# A nanobody against a stress responsive A/B barrel domain

The target is the Stress responsive A/B Barrel Domain from Cytophagales.

Target sequence: MFVHHVFFWLKSPNDATVRAEFTKALQELVTISTIRQSHIGIPAATNRPVVDNTYAFSLLLMFDNKADHDDYQDDPDHHRFIERCSAWWERVQVYDAVETD

Starting nanobody, numbered sequentially along its chain: QVQLVETGGGLVQPGGSLRLSCAASGFTISEHVMGWARQVPGKGLEWVSYIFKKGELLYQDSVKGRFTISRDNAKSTVYLQMNSLKPEDTAVYYCATFEFDLLSPFIMKSWGQGTQVTVSS

Predicted complex (target, then binder):
């Protein structure tokens, strides 16, 4: 299992039109066939000191293996997502993880 | 040794056609996103067209309907058919392998020397 977890900070995080369009783009992105499971989220209503709740969107993707993740990266719908959406974010953070032994 | 060699550029009048060829060696082209980028005078490098691993095609808006990308996996060759050429298509055209990153609109991993296309009356 390969986990690809992406956090997006938007240039205009309170713009309802941008947020609606970004959500729609994420919903289209998660239809890529090599994705086993997905979650599209916003910060939960939690604010303990260890919680980073400063991002606008969370995208969690699960793949069977690294090869399926690499195929996702090279998918035309992934490219379309970047072209459509990249002007809206000011920061992106990615965490890739695999299962422990 | 990865190598990409572009041919087929030249001088052509507006409305004319050219066919670019890209001979690839040292790797299997069907295992990569292949495509074309161009260096336009006075502008930066921009993508033109992609052919994805499973054969889907994508074109920059300014060339849609005029340019056609194709590949022949058996000959390890990528083509760009350019029709209805305009002066703004004047550029050095590069064949390349591509990746996509959230922080960069595209990354050229391997590319050739380029071939000059000049559209002028």
């Amino acid at each position: 299992m390969f986990v690809h977890h992406v956090f997006f900070w938007l240039k205009s995080p309170n713009d309802a039109t941008v947020r609606a369009e970004f959500t729609k783009a994420l919903q289209e992105l998660v239809t890529i066939s090599t994705i086993r499971q997905s979650h599209i989220g916003i910060p939960a209503a939690t604010n303990r000191p260890v919680v980073d709740n400063t991002y606008a969107f969370s995208l969690l993707l699960m793949f069977d293996n690294k090869a399926d993740h690499d195929d996702y990266q090279d998918d035309p719908d992934h490219h379309r997502f970047i072209e459509r959406c990249s002007a809206w974010w000011e920061r992106v953070q990615v965490y890739d993880a695999v299962e422990t032994d | 040794q990865v190598q990409l060699v572009e041919t087929g550029g030249g001088l052509v009048q507006p409305g004319g056609s050219l066919r670019l060829s890209c001979a690839a060696s040292g790797f299997t082209i069907s295992e990569h996103v292949m495509g074309w980028a161009r260096q336009v005078p006075g502008k930066g490098l921009e993508w033109v067209s992609y052919i994805f691993k499973k054969g889907e095609l994508l074109y920059q808006d300014s060339v849609k309907g005029r340019f056609t990308i194709s590949r022949d996996n058996a000959k390890s060759t990528v083509y760009l058919q350019m029709n209805s050429l305009k002066p703004e298509d004047t550029a050095v055209y590069y064949c390349a392998t591509f990746e996509f990153d959230l922080l960069s609109p595209f990354i050229m991993k391997s590319w050739g020397q380029g071939t000059q296309v000049t559209v002028s009356s």

All structures and effects described here are computed predictions, assessed at the binding interface rather than measured.

## The binding loops around target His79

The first step combines V33F in CDR1 with F100L and L102W in CDR3, and predicted affinity decreases sharply. In the starting design, which is the baseline, Val33 rests against target Asp74 and Phe100 against target His79. Leu102 nestles among the target's Ile82, Trp89 and Val92, with a backbone hydrogen bond to Trp89. The variant cannot be docked reliably, and no single mutation can be blamed.

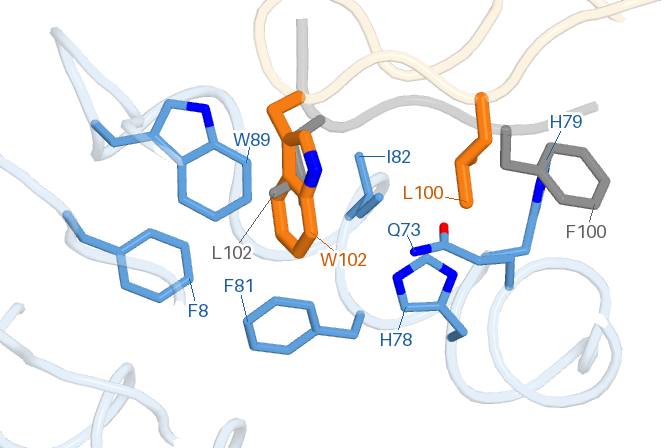
L102W and F100L near target His79, Ile82 and Trp89, with old side chains in gray, new ones in orange and target residues in blue. Throughout, dashed lines are the polar contacts of just the one model drawn; the description keeps to bonds found in a majority of the models.

Y50R and L58V in CDR2, together with F100Q, are expected to reduce affinity. All three original side chains lie against target His79, so the mutations may strip away its nonpolar surroundings, although the new binding mode is too uncertain to tell.

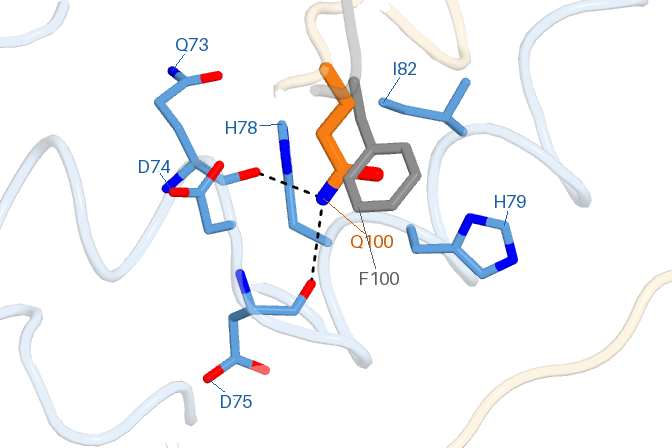
F100Q near target Asp74, His78 and His79.

Predicted affinity also decreases with Y50H, F52Y and L58N. Tyr50 and Leu58 again give way to other residues beside target His79, while Phe52, which covers target Asp74, Asp75 and Pro76, gains a hydroxyl. No dependable complex emerges, and the starting design remains the baseline.

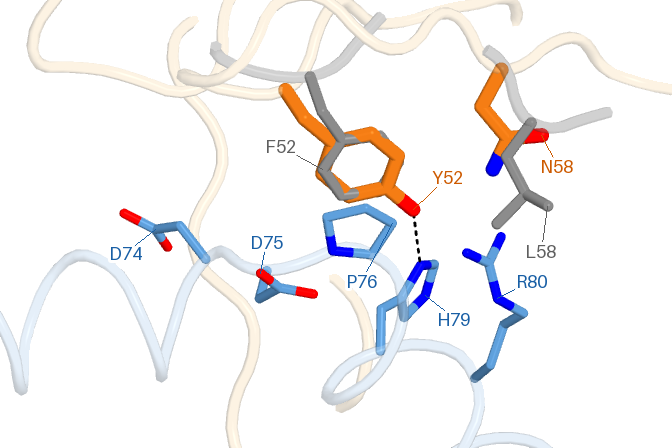
F52Y and L58N near target Asp74, Pro76, His79 and Arg80.

## CDR1 and CDR2 along target residues 74 to 83

The next step joins L58E with S104E and I107K in CDR3, and predicted affinity increases. Where Leu58 only leaned on target His79, Glu58 hydrogen-bonds to it and forms a salt bridge with target Arg80. The binder's Phe52 also gains contact with His79. Positions 104 and 107 make no lasting target contact before or after, so the new charge pair is a plausible explanation, though this step does not isolate it. All three mutations enter the baseline.

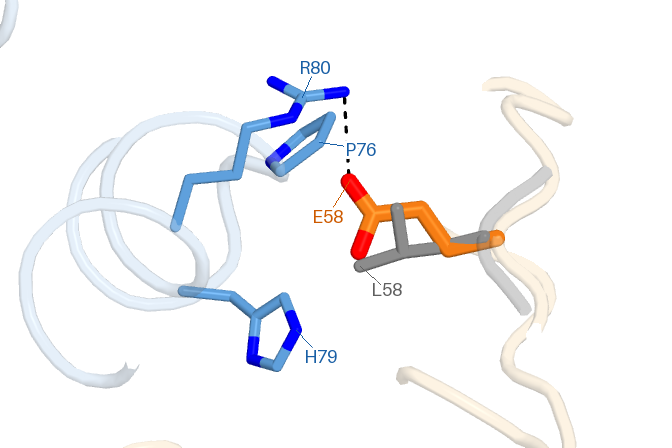
L58E near target Pro76, His79 and Arg80.

V33Y alone is expected to reduce affinity greatly. The compact Val33 sits against target Asp74, and with tyrosine there the complex no longer has a well-defined geometry. The site probably lacks room for an aromatic ring, which would also fit the earlier variant containing Phe33.

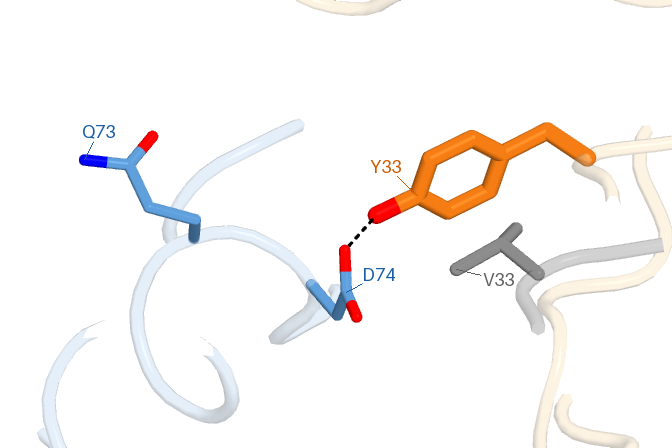
V33Y near target Gln73 and Asp74.

With F52N, predicted affinity increases markedly. Phe52 spread across target Asp74, Asp75, Pro76 and His79, whereas Asn52 hydrogen-bonds to the backbone of Asp74. Its neighbours adjust: framework Trp47 gains contact with target His79 and Arg80, and Tyr50 with Pro76. Meanwhile, Lys53 loses its close contact with Asp74, and Glu58 its hydrogen bond to His79. A small amide seems to suit this acidic turn better than a bulky ring, and may let the surfaces settle together. Asn52 joins the baseline.

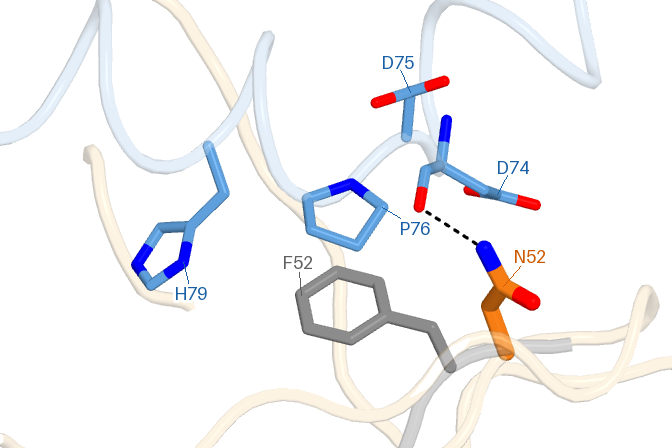
F52N near target Asp74, Asp75, Pro76 and His79.

Y50R, now on its own, brings a large decrease in predicted affinity. Tyr50 lies against target Pro76 and His79 and hydrogen-bonds to the histidine. Arg50 trades these contacts for a salt bridge with target Glu83. Although Glu58 re-engages His79, Trp47 pulls away from His79 and Arg80, and Glu58 fits less closely against Arg80. The added salt bridge apparently cannot repay the loss of a well-seated ring.

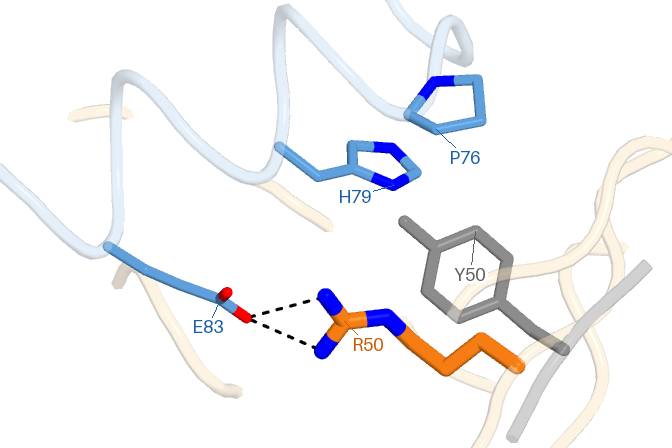
Y50R near target Pro76, His79 and Glu83.

## CDR3 at target Ile82 and the flanking CDR2 contacts

Combining L57F, F100G and L102F is expected to reduce affinity severely. Leu57 only grazes target Pro76, but Phe100 covers target Asp74 and His79, and Leu102 occupies the hydrophobic patch around Ile82. The variant has no trustworthy placement. Glycine removes a whole ring and makes the loop more flexible, which may contribute to the loss.

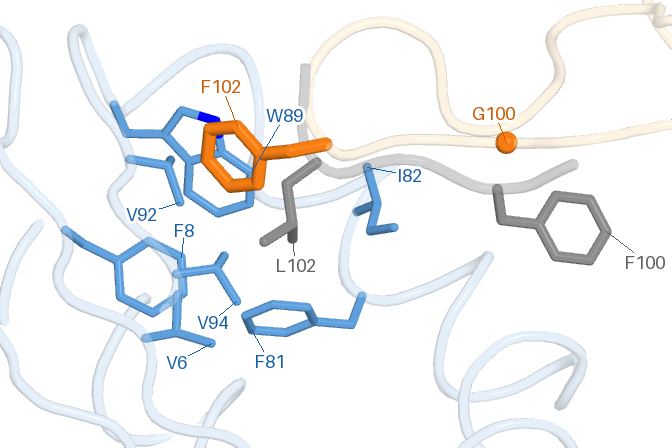
L102F and F100G laid onto the earlier design's pose, near target Val6, Ile82, Trp89 and Val92.

Predicted affinity decreases steeply for N52L, Y59E and P105A as well. Leucine cannot reproduce the side-chain hydrogen bond from Asn52 to target Asp74. The other mutations alter Tyr59, which has a backbone hydrogen bond with target Arg80, and Pro105, which rests on target Ile82. The resulting complex is too uncertain to separate these effects.

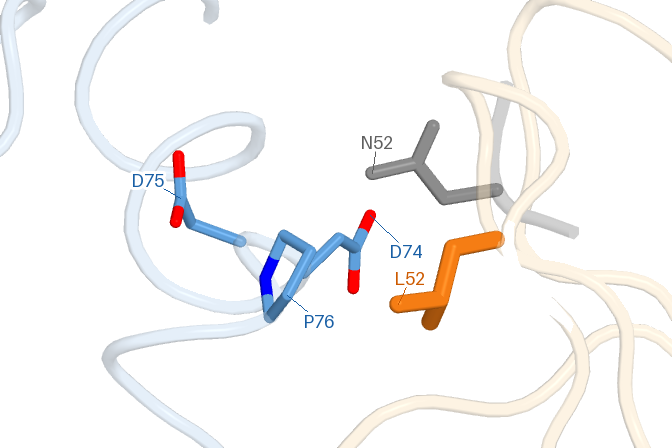
N52L near target Asp74, Asp75 and Pro76.

Taken alone, L102F is expected to reduce affinity. Phe102 keeps leucine's contacts with target Ile82, Trp89 and Val92 and reaches further, to Val6, Phe8, Phe81 and Val94. However, the backbone hydrogen bond to Trp89 disappears. The larger ring may displace the loop's main chain, so that touching more hydrophobic surface does not yield a better fit.

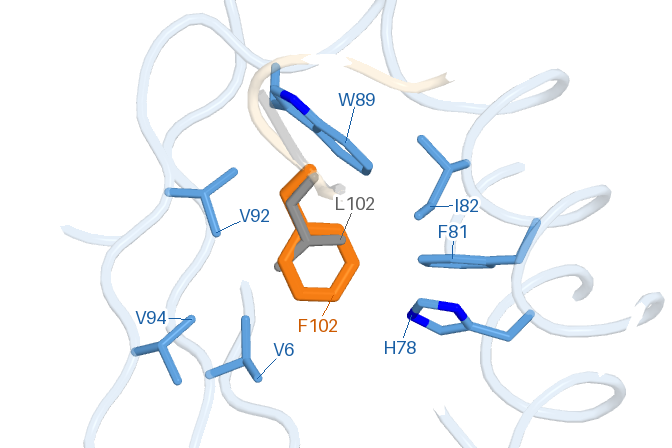
L102F near target Val6, Phe81, Ile82, Trp89, Val92 and Val94.

E58D shortens a side chain by one methylene, and predicted affinity increases. Glu58 lay against target Pro76 and Arg80 while pairing with the arginine's charge. Asp58 keeps only the salt bridge. The contacts alone do not explain the gain, though a shorter side chain has less flexibility to surrender on binding. Asp58 is carried into the baseline.

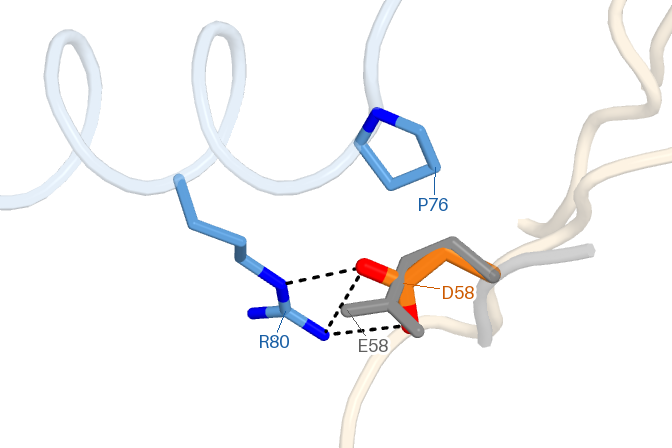
E58D near target Pro76 and Arg80.

A step with D101F, L102M and F106R, all in CDR3, causes a large decrease in predicted affinity. Asp101 and Phe106 merely brush target Ile82 and His79, respectively, while Leu102 is firmly lodged by Trp89. With no reliable model of the new complex, the cause could lie in the flexible methionine or in a reshaped loop.

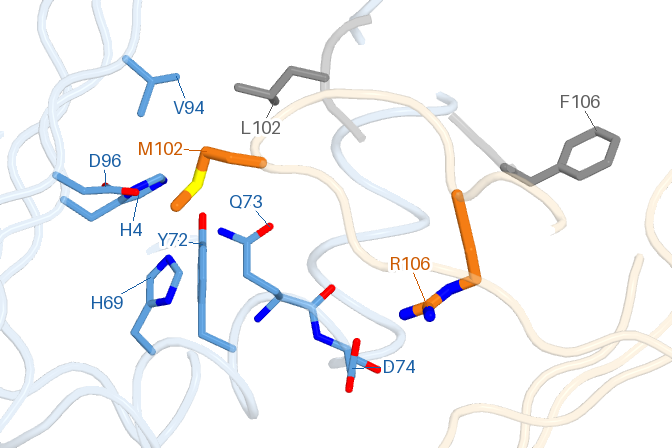
L102M and F106R laid onto the earlier design's pose, near target His4, Tyr72, Asp74 and Val94.

## The helix face from target Pro76 to Arg80

Y50V is expected to reduce affinity substantially. Valine has neither the ring that Tyr50 lays against target Pro76 and His79 nor the hydroxyl for a hydrogen bond, and the binder's placement becomes uncertain. Together with the arginine and histidine variants, this suggests that the site favors tyrosine's combination of reach, flat surface and polar tip.

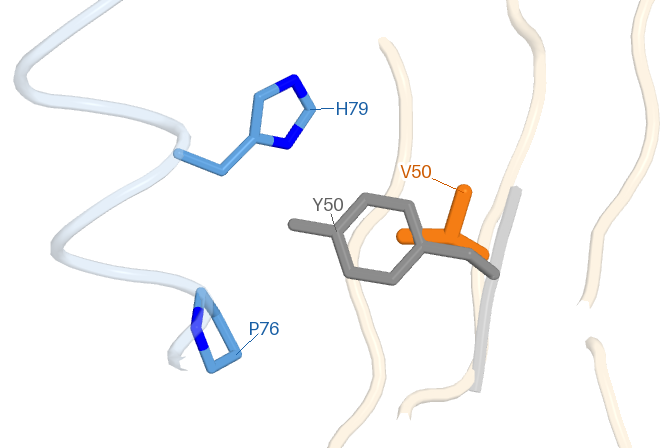
Y50V near target Pro76 and His79.

Under D58T, predicted affinity decreases sharply. The salt bridge to target Arg80 is gone, and Thr58 only skims target Pro76. The loss spreads: Trp47 leaves Arg80, Tyr50 leaves Pro76, and Asn52 loses its hydrogen bond to target Asp74. The charge pair therefore appears to hold neighbouring contacts in register, which a small but neutral polar residue cannot do.

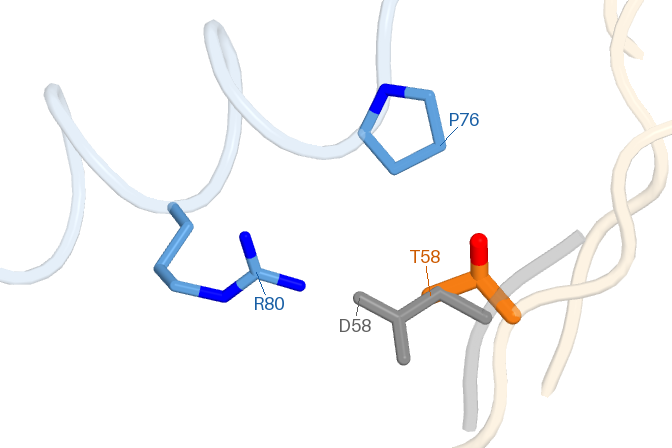
D58T near target Pro76 and Arg80.

F100V likewise produces a large decrease in predicted affinity. Phe100 spans target Asp74 and His79, whereas Val100 reaches only the histidine. Hydrophobic character alone seems insufficient here, probably because the phenyl ring's length and flat shape are needed to fill the space.

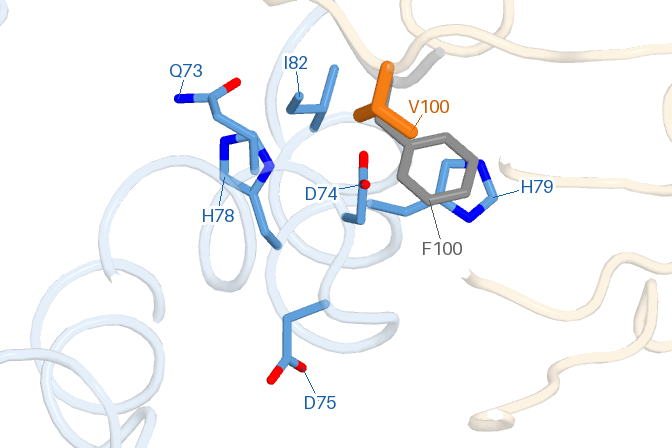
F100V near target Asp74, His78 and His79.

L57Y leaves predicted affinity essentially unchanged. Like leucine, tyrosine makes only glancing contact with target Pro76, consistent with a peripheral position that has room to spare. The baseline keeps Leu57.

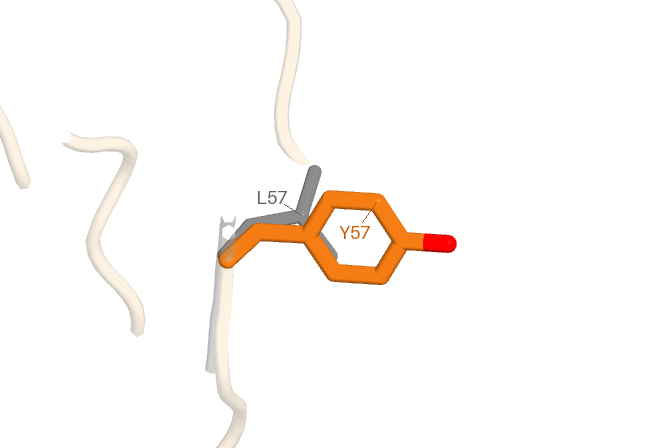
L57Y, with no target residue close enough to be drawn.

Together, F100Y, D101A and L102Y are expected to reduce affinity considerably. They add a hydroxyl to the ring beside target Asp74 and His79, remove a charge at the edge of Ile82, and replace the leucine by Trp89 with a larger, more polar residue. Crowding or burial of unpaired hydroxyls could be responsible, but the prediction gives no dependable arrangement to inspect.

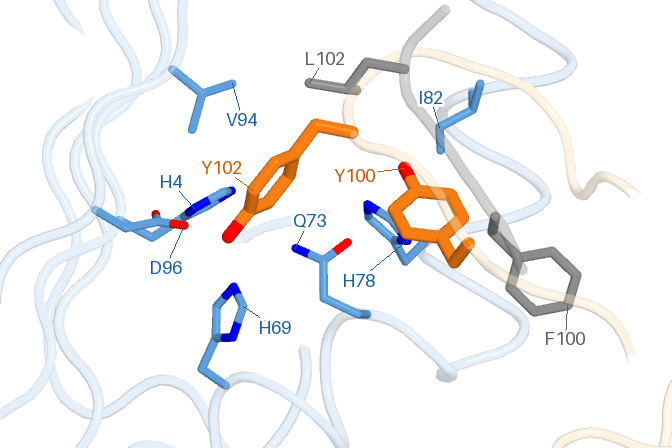
L102Y and F100Y laid onto the earlier design's pose, near target Gln73, His78, Ile82 and Val94.

D58L restores the starting residue, and predicted affinity decreases greatly. Leucine cannot form the salt bridge with target Arg80, and the binder no longer settles into a clear position. Although leucine was accommodated in the starting design, this result and the threonine variant suggest that the remodelled interface depends on an acid here.

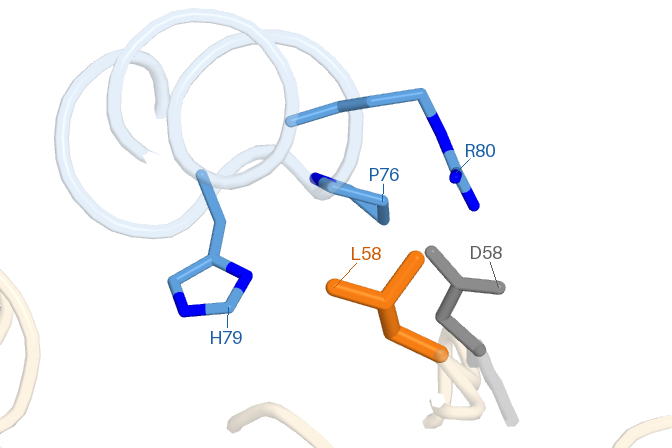
D58L near target Pro76, His79 and Arg80.

## The interface as a whole

The best design carries F52N, L58D, S104E and I107K relative to the start. Its predicted affinity is much higher, and its interface is modelled with confidence.

Final sequence: QVQLVETGGGLVQPGGSLRLSCAASGFTISEHVMGWARQVPGKGLEWVSYINKKGELDYQDSVKGRFTISRDNAKSTVYLQMNSLKPEDTAVYYCATFEFDLLEPFKMKSWGQGTQVTVSS

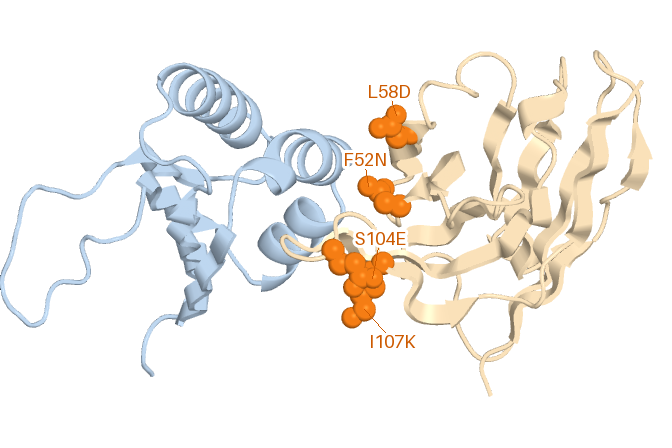
The whole final complex, with the target in pale blue, the binder in pale orange and side chains that differ from the start as orange spheres.

The predictions favor a binder that clasps the target's helix at His79 and Arg80. Around His79 they favor aromatic side chains: Tyr50 with its hydrogen bond, Phe100, and Trp47, which also hydrogen-bonds to target Glu83. Opposite Arg80 they favor an acid at binder position 58, with aspartate ahead of glutamate. The binder's Asp61 and the backbone of Tyr59 engage the same arginine.

On one side of this core, target Asp74 is best matched by a small hydrogen-bonding Asn52 and a compact Val33, while Lys53 pairs with target Asp71. On the other, the patch formed by target Ile82, Trp89 and Val92 favors Leu102 with its backbone hydrogen bond intact. Position 57 accepts leucine or tyrosine, and the contributions of Glu104 and Lys107 remain unresolved.

The predictions argue against bulky rings at binder positions 33, 52 and 102, against giving up the rings at 50 and 100, and against a neutral residue at 58. They also caution against adding a salt bridge or extra hydrophobic surface at the cost of contacts that already fit.